# An antibody Fv against a Neisseriaceae dioxygenase

A lysine stands at the start of a helix, just after a turn made of two glycines, and offers a binder both a positive charge and a long hydrocarbon stem. It marks the site considered here, on a dioxygenase from Neisseriaceae (the sequence may cover only one domain).

Target sequence: MSELTDYFRNEAPGAAAETLDFWLHECSLDEAPTAVEVAEWQAVFAARGGKFLRLAEQCRQWLAEEGA

Starting antibody Fv: VH: QVQLPESGPRLVKPSETLSLTCSVSGESISNSLYVWTWIRQHPGKGLEWIGNIDNDGFTLYSPSLKTRLTISIDTSKNQFYLRLNSATAADTAVYYCARINDGDWDSDDDDLGIDVWGQGTTVTVSS VL: DIVMTQSPLSLPVTPGEPASISCRSSQSLLNPNGNNYLDWYLQKPGQSPQLLIYLASNRYSGVPDRFSGSGSGTYFTLKISRVEAEDVGVYYCMQSGFLPPTFGQGTKVEIK

In silico complex, binder last:
């Protein structure tokens, strides 16, 4: 389990959203997260619920695009 | 104050597209504190969440409706929209647009619920 | 989907007396942040729903203090300390912490 997964488990919604957007959309290709890592993040956000449901859906969409 | 009238055709034929507009007044739809939602009330079956749209166009959809559902937003008109393709009799309901007060994203303590509801519009799907 | 079950489904009341409505969820609504994402709504006859209680126990702005919410996990209660004639309608609980958000079937409160 990555240090970033632990970060998403504990971080406030706004900071988590900014960090997720960077790693899903703005990081360089050789630093891009793996599908396994993003699936872990999705599960964390789904369990936190509330505002994090948007972040879980962002992970799901990214995973769907990665599989295509 | 804040008002969310729904508008659109009240009778829809089976297989056609159900289309509704929510016109927001008294508040900017671009305000990042709010999430905009569609909810419907079936005769005798109660309330069902349809989906949400954020001010930036990001959507969450009911898994049961997702394949037929599009929610969109036009910030220049202060409106958001519902399209539900391939309508059936099961889609007959009163449709509400509403506002979720999502609160400050610095904390997860201030999710304030669905604090403003439209008046509702009845849509009947019938041949 | 999380099933929300309300009890009773019909609640005849006498004005001035207390009323209590329960809501049970098929799984815990207590999230890791310590919140229960459980709301209460009132739909008065011929009107849209209106928010009464959010996060299980917080009264929404302008809601009279005779309304109170309590509970955690899988069991929640809405109480009206002294029912007034304007309190009639259908009360719904709703969970919004998990996808999809889901409603209870409603409790009809009416004057007997």
């Amino acid at each position: 389990m990555s240090e970033l997964t632990d970060y998403f488990r504990n971080e406030a919604p706004g900071a988590a959203a900014e960090t997720l957007d960077f790693w899903l959309h703005e990081c360089s290709l050789d630093e891009a997260p793996t599908a396994v890592e993003v699936a872990e993040w999705q599960a964390v956000f789904a369990a936190r619920g509330g505002k994090f449901l948007r972040l879980a859906e962002q992970c799901r969409q990214w995973l769907a695009e990665e599989g295509a | 104050q804040v008002q969310l009238p729904e508008s659109g055709p009240r009778l829809v034929k089976p297989s056609e597209t159900l289309s509704l507009t929510c016109s927001v007044s008294g508040e900017s739809i671009s305000n990042s504190l709010y999430v905009w939602t569609w909810i419907r009330q079936h005769p005798g079956k109660g309330l069902e969440w349809i989906g949400n749209i954020d001010n930036d166009g990001f959507t969450l959809y009911s898994p049961s409706l997702k394949t037929r559902l599009t929610i969109s937003i036009d910030t220049s008109k202060n409106q958001f929209y519902l399209r539900l393709n391939s309508a059936t009799a099961a889609d007959t309901a009163v449709y509400y647009c509403a506002r979720i007060n999502d609160g400050d994203w610095d904390s997860d303590d201030d999710d304030l619920g669905i604090d403003v509801w439209g008046q509702g519009t009845t849509v009947t799907v019938s041949s | 989907d999380i099933v929300m079950t309300q009890s009773p489904l019909s609640l005849p009341v006498t004005p001035g007396e207390p009323a209590s409505i329960s809501c049970r969820s098929s799984q815990s609504l207590l999230n890791p942040n310590g919140n229960n994402y459980l709301d209460w709504y009132l739909q008065k006859p011929g009107q849209s729903p209106q928010l009464l209680i959010y996060l299980a126990s917080n009264r929404y702005s302008g809601v009279p203090d005779r309304f109170s919410g309590s509970g955690s996990g899988t069991y929640f209660t809405l109480k009206i300390s002294r029912v007034e004639a304007e309190d009639v309608g259908v009360y719904y609980c709703m969970q919004s912490g998990f996808l999809p958000p889901t409603f209870g079937q409603g409790t009809k409160v009416e004057i007997k």

Every structure and outcome below reflects how a prediction model sees the interface, and none comes from a laboratory measurement. Numbering is sequential along each chain and follows no antibody scheme. Binder residues are marked heavy or light, and unmarked residues belong to the target.

In the starting model, the acidic CDR-H3 loop surrounds that lysine, K51. CDR-H2 lies along the helix from L53 to Q61, while the light chain covers A47 to G50. Each step mutates the running best and is compared with it.

## The patch around L53 and E57

Step 1, heavy L60F, is predicted to be strongly deleterious. The leucine in CDR-H2 rests against L53 and E57, whereas the phenylalanine variant cannot be placed on the target with confidence. A flat, rigid ring may fit poorly where a branched aliphatic side chain sits. The starting design remains the running best.

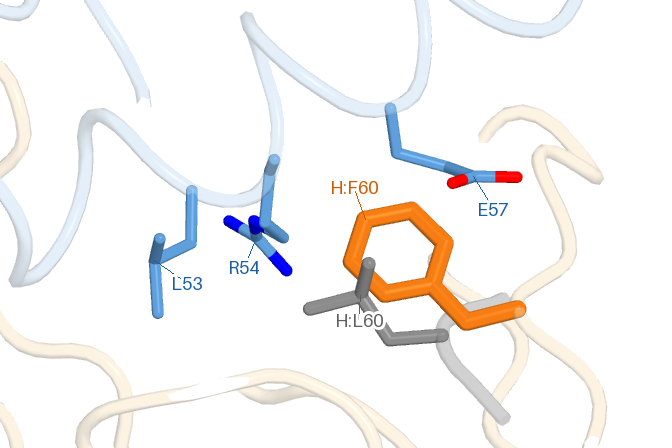
Heavy L60F near target L53, R54 and E57, with the old side chain in gray, the new one in orange and target residues in blue. The close-ups each come from a single predicted structure, whose polar contacts are dashed; the text counts only contacts that most of the models share.

In step 2, heavy L60W + light G97N, computed binding goes down. The pair replaces the same leucine and a CDR-L3 glycine whose backbone hydrogen-bonds to that of G50. No reliable pose emerges, and either mutation could be responsible, so both are dropped. The penalty is milder than in step 1 despite the larger ring, which suggests that bulk alone does not govern heavy position 60.

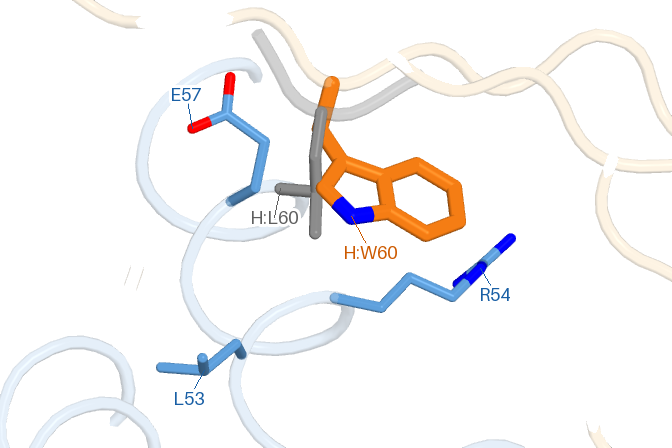
Heavy L60W with target L53, R54 and E57.

Step 3 tries heavy T59D + light L99F, and the variant is predicted to bind much more weakly. The threonine only grazes E57 and the leucine only grazes L53, yet the model loses confidence in the pose. An aspartate might repel E57, or a phenylalanine might crowd L53, but such faint contacts leave the cause uncertain. Neither mutation is kept.

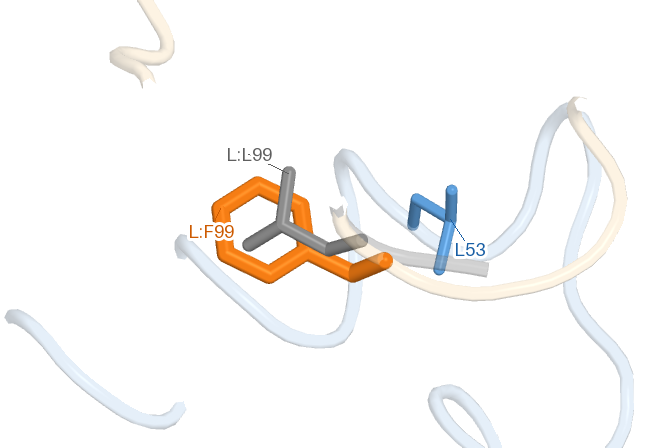
Light L99F beside target L53, with the variant overlaid on the earlier design's pose.

## The R48 edge and the R54 flank

Light P32L, in step 4, is predicted to strengthen binding. The CDR-L1 proline packs against A47. Leucine keeps that contact, reaches R48 and forms a backbone hydrogen bond with A47. Its neighbors also engage R48, light N31 by packing and light N33 by hydrogen bonds to the backbone and side chain. Proline lacks an amide hydrogen and restricts the backbone, so replacing it plausibly lets the loop settle against the end of the helix. This variant becomes the running best.

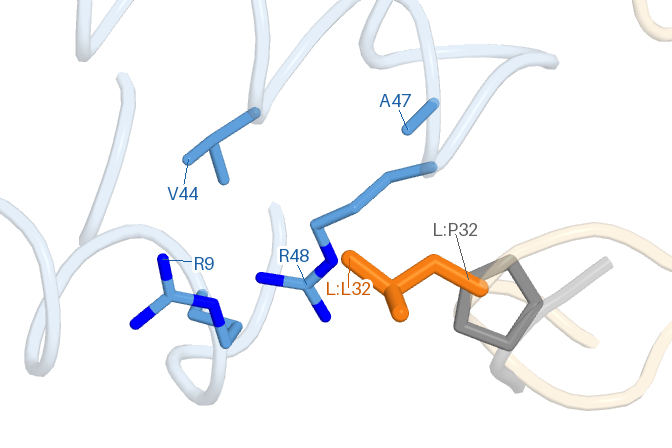
Light P32L among target R9, V44, A47 and R48.

With heavy D106P + light L32Y in step 5, computed binding goes down sharply. The tyrosine lies against R48 and F52 but gives up the leucine's packing and hydrogen bond at A47. In CDR-H3, the aspartate only brushes A12 and P13, while the proline meets A17.

The surrounding loop rearranges too. Heavy W105 leaves P13 and picks up R54 and L55. At K51, heavy D102 loses its packing and heavy D104 its hydrogen bond, although heavy D109 gains a bond. The new contacts apparently do not replace the old, and the pair is discarded.

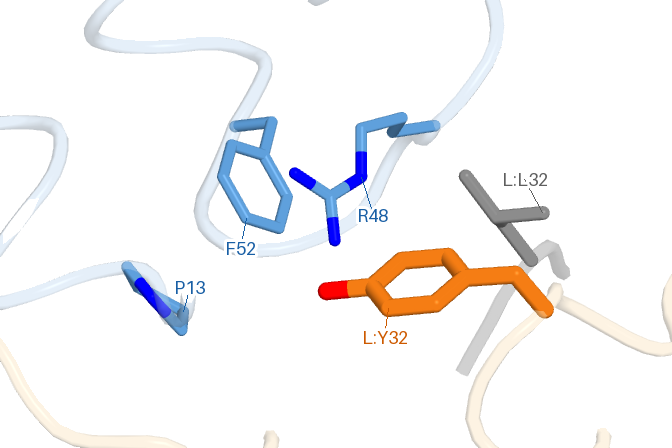
Light L32Y with target P13, R48 and F52, the old binder overlaid on the new pose.

Step 6, heavy D54S + heavy F58L, is predicted to weaken binding. Serine offers R54 a hydrogen bond in place of the aspartate's salt bridge and packing. Leucine still touches R54 and Q58 but lacks the phenylalanine's reach to E57. Salt bridges from heavy K66 to E57 and from heavy D111 to K51 also disappear. Both new side chains are smaller, so reduced coverage of the helix is a reasonable explanation. The step 4 design stays.

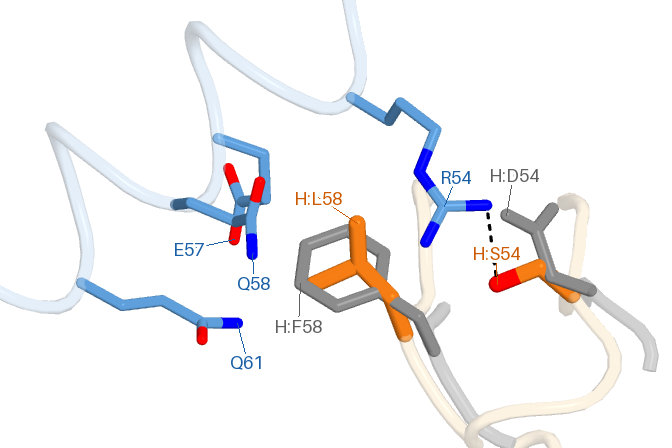
Heavy F58L and heavy D54S along target R54, E57, Q58 and Q61.

Step 7 combines heavy L60N + light N33W and is predicted to be strongly deleterious. It removes the leucine lying on E57 and the asparagine hydrogen-bonded to R48, and the model finds no dependable placement. A short polar amide is probably a poor substitute for leucine's greasy surface, but this step cannot separate the two mutations. Neither is carried forward.

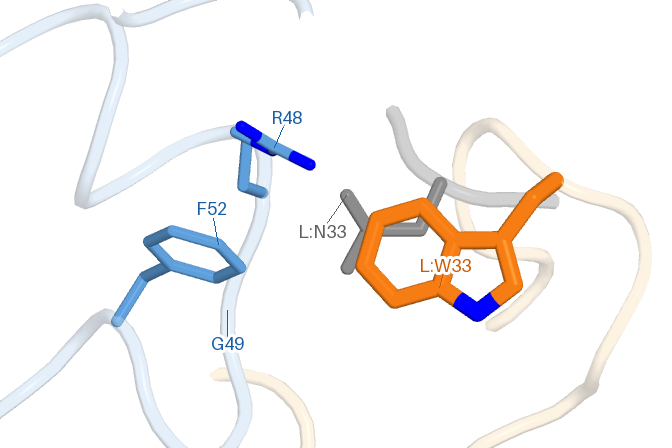
Light N33W near target R48, G49 and F52, with the variant overlaid on the earlier design's pose.

## K51 and the glycine turn

In step 8, heavy D110N + light S96G, the variant is predicted to bind more tightly. Asparagine turns a salt bridge with K51 into a neutral hydrogen bond. The CDR-L3 serine makes only glancing contact with G50 and L53, and glycine merely skims L53. Heavy L60 gains packing on L53, heavy D108 on F52 and light Y37 on G49, while the hydrogen bonds from heavy D104 to K51 and light L32 to A47 lapse.

CDR-H3 carries more acids than one lysine can balance, so removing a charge may ease repulsion within the loop. Glycine may also let the light chain sit closer. The credit cannot be divided, and both mutations enter the running best.

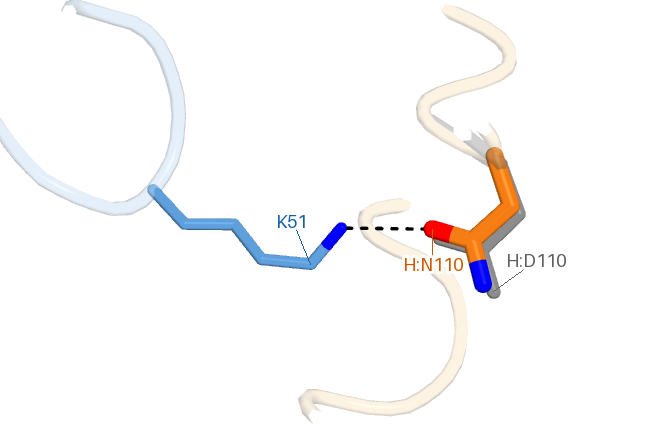
Heavy D110N beside target K51.

Heavy D54Y + heavy D102E, in step 9, is predicted to be beneficial. Tyrosine trades the salt bridge with R54 for packing, a trade that can pay because an aromatic ring lies well against arginine. Heavy D56 remains to pair with the charge. Glutamate at heavy position 102 keeps the aspartate's packing and backbone hydrogen bond to K51. The visible change is thus at R54, though neither mutation is tested alone. Both join the running best.

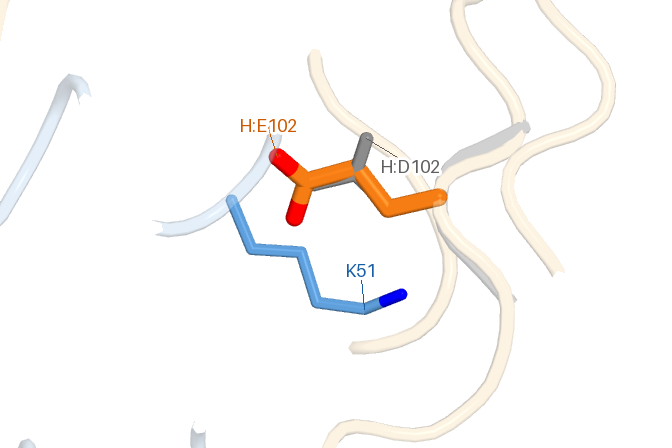
Heavy D102E beside target K51.

Step 10, heavy D111Y + light F98Y, is predicted to be neutral. Heavy Y111 hardly reaches K51, so the aspartate's salt bridge is lost, and the ring at light position 98 shifts from A47 to G49. Heavy D104 regains its backbone bond to K51 and heavy W105 adds L55. Either the salt bridge matters little or these gains offset it. The step 9 design remains the running best.

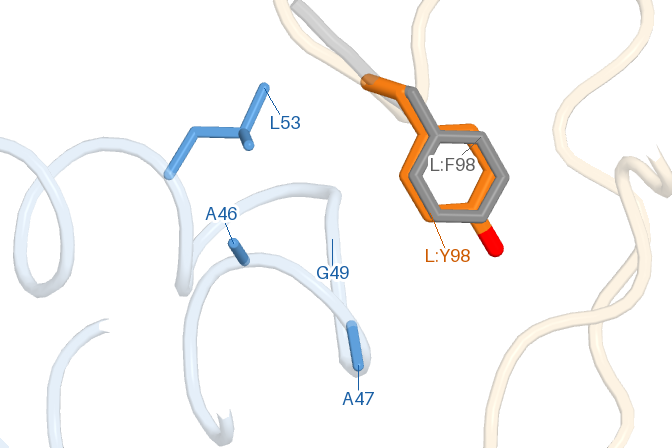
Light F98Y near target A46, A47, G49 and L53.

Step 11 introduces light G97E, and computed binding goes down. Glycine's backbone hydrogen bond with G50 is lost, and glutamate makes only fleeting contacts from A47 to G50 and with L53. Light Y37 lifts off G50 and heavy L60 off L53, though light L99 now meets L53. This close approach between backbones seems to leave little room for a side chain, which also fits the asparagine in step 2. Glycine is retained.

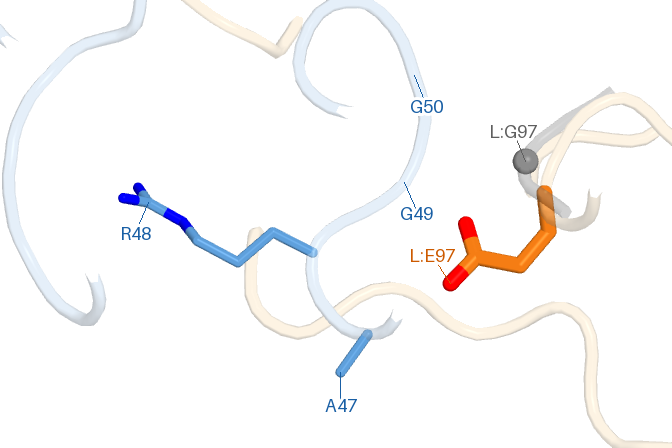
Light G97E facing target A47, R48, G49 and G50.

For step 12, heavy S107G + light N33A, computed binding is about unchanged. The serine's backbone bond to K51 gives way to a faint contact with P13, and alanine cannot make the asparagine's hydrogen bond to R48. Heavy N110 also lets go of K51, and heavy D108 of P13 and R48. Light Y37, however, gains hydrogen bonds to the backbone of R48 and G49. These polar contacts appear partly interchangeable, and the running best stands.

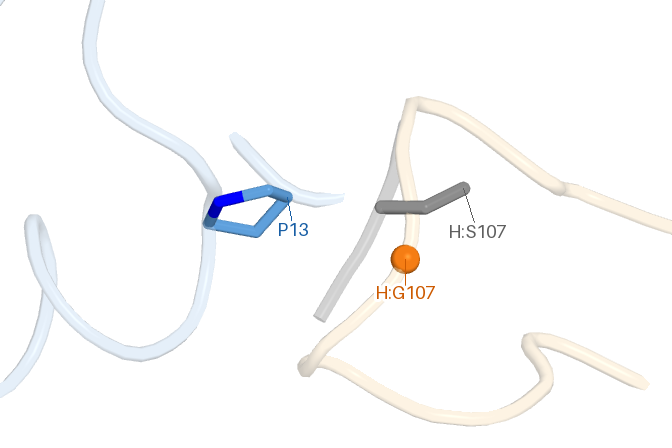
Heavy S107G near target P13.

Step 13, heavy D111T + light G96A, is predicted to be neutral. Threonine replaces the salt bridge to K51 with a hydrogen bond, and alanine, like glycine, only skirts G50 and L53. Heavy D104 again picks up K51. As in step 10, the lysine seems to have enough partners to spare one charge. The mutations are not adopted.

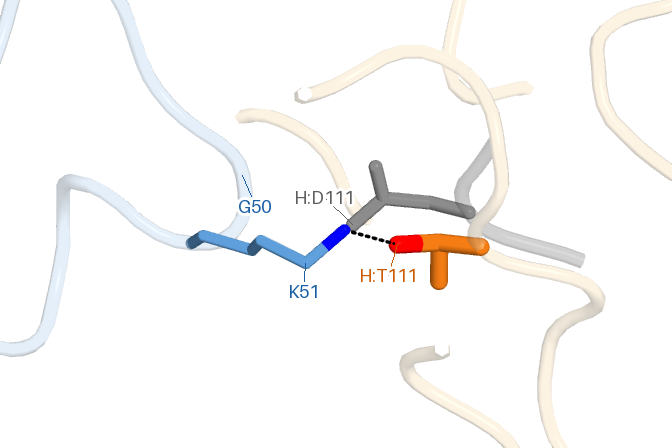
Heavy D111T with target G50 and K51.

## The arginines on either side

Light N33W, made alone in step 14, is predicted to leave binding much the same. Tryptophan gives up the hydrogen bond to R48, packs against A47 and R48, and hydrogen-bonds to the backbone of R9. Having accepted both alanine and tryptophan, this position looks permissive. That points to heavy L60N as the likelier problem in step 7, although the background has since changed. The running best keeps its asparagine.

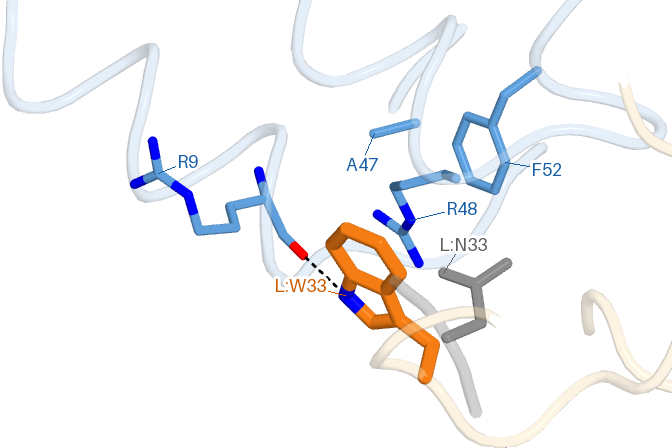
Light N33W among target R9, A47, R48 and F52.

Step 15 is heavy Y54F, which is predicted to be neutral. Phenylalanine packs on R54 as tyrosine does, suggesting that the ring supplies the contact and the hydroxyl adds little. Heavy D108 slips from P13 and light N31 from the R48 backbone without evident cost. Tyrosine stays.

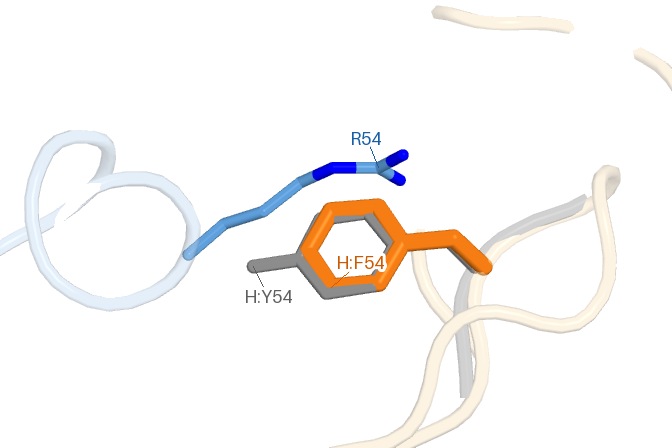
Heavy Y54F against target R54.

In step 16, light L32F + light Y37S, the variant is predicted to bind more weakly. Phenylalanine keeps R48 but loses the leucine's packing on R9 and its backbone bond with A47. Serine makes no lasting contact, leaving G50 without the tyrosine that covers it. In CDR-H3, heavy S107 releases K51 and heavy D108 releases P13 and R48. Both aromatics tried at light position 32 lose the A47 bond, hinting that leucine fits better, but each comes with a second mutation. The pair is dropped.

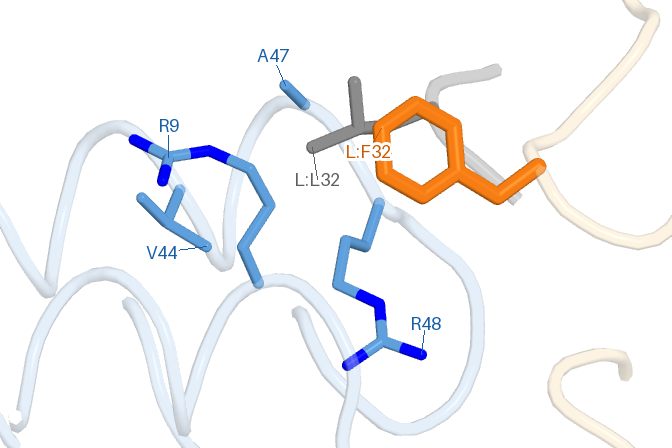
Light L32F among target R9, V44, A47 and R48.

Heavy D56N + light F98Y, in step 17, is predicted to weaken binding greatly. The aspartate forms a salt bridge with R54, whereas the similarly sized asparagine has no stable target contact. Light Y98 moves from A47 to G49, as it does in the neutral step 10. Suspicion therefore falls on the lost charge: with tyrosine at heavy position 54, heavy D56 provides the only salt bridge to R54. The running best is unchanged.

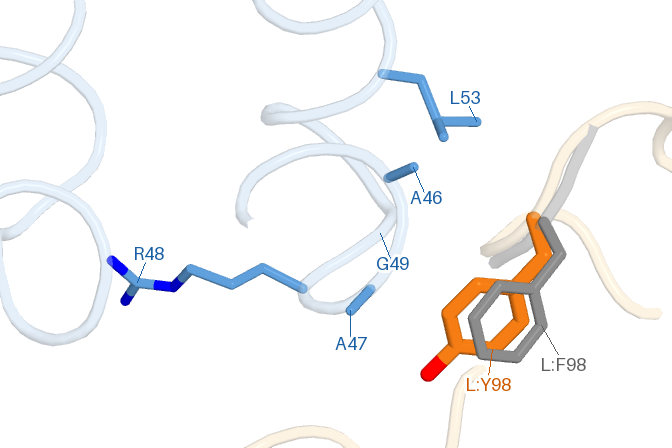
Light F98Y with target A46, A47, R48, G49 and L53.

With heavy D56Y + heavy D111Q in step 18, computed binding goes down steeply. Tyrosine packs on R54 and hydrogen-bonds to it but cannot balance its charge. Glutamine loses the salt bridge to K51 and only brushes G50 and K51, while heavy W105 leaves A17 and heavy D108 leaves P13. Since steps 10 and 13 tolerate the loss of heavy D111, heavy D56Y is the more probable cause. Neither mutation is kept.

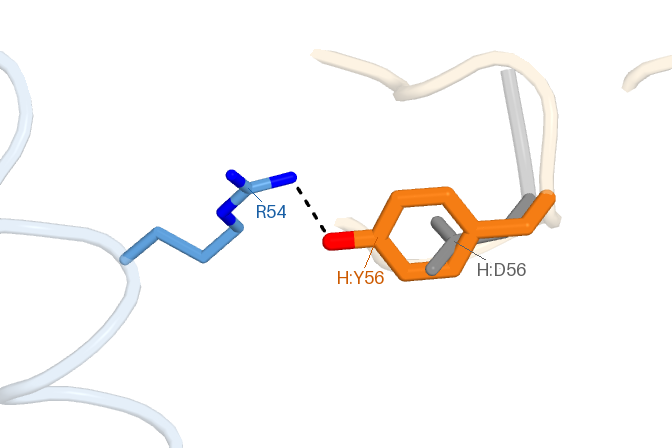
Heavy D56Y beside target R54.

## The assembled interface

The best design overall is that of step 9, carrying heavy D54Y + heavy D102E + heavy D110N + light P32L + light S96G. It is predicted to bind much more tightly than the starting Fv, and its interface is modelled with confidence.

Final sequence: VH: QVQLPESGPRLVKPSETLSLTCSVSGESISNSLYVWTWIRQHPGKGLEWIGNIYNDGFTLYSPSLKTRLTISIDTSKNQFYLRLNSATAADTAVYYCARINEGDWDSDDNDLGIDVWGQGTTVTVSS VL: DIVMTQSPLSLPVTPGEPASISCRSSQSLLNLNGNNYLDWYLQKPGQSPQLLIYLASNRYSGVPDRFSGSGSGTYFTLKISRVEAEDVGVYYCMQGGFLPPTFGQGTKVEIK

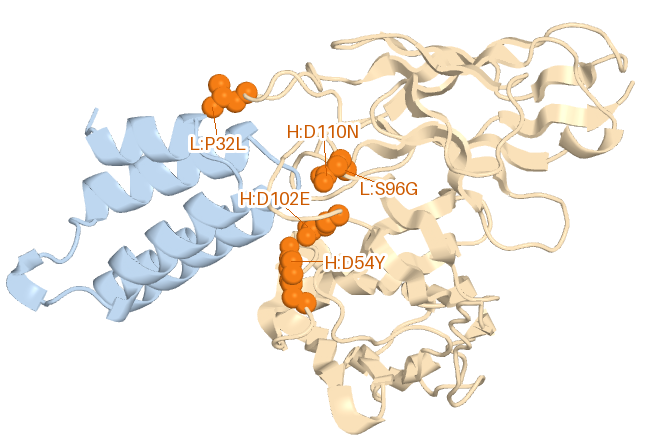
The whole final complex, with the target in pale blue, the binder in pale orange and the side chains that differ from the start as orange spheres.

## What this target wants from a binder

Along the helix, the predictions favor giving R54 both an acid and an aromatic ring: aspartate at heavy position 56, and tyrosine or phenylalanine at heavy position 54. Heavy F58 spans the surface from R54 to Q61, and heavy L60 suits L53 and E57. Every variant that replaces heavy D56 or heavy L60 fares worse, though only heavy L60F is tested alone.

Around K51, they favor a CDR-H3 that combines packing with hydrogen bonds. Heavy E102 and heavy W105 lie against the lysine, with the tryptophan extending to P13, G14 and A17. Heavy positions 110 and 111 need not both be charged, and heavy position 107 appears tolerant.

From A47 to G50, they favor close backbone contact, with leucine at light position 32, glycine at light position 97 and light Y37 covering G50. Light position 33 accepts small or large side chains. The changes to avoid are neutralizing heavy D56, putting an aromatic or amide in place of heavy L60, and adding a side chain at light G97. More tentatively, the predictions also disfavor shrinking heavy F58 or light Y37 and placing an aromatic at light position 32.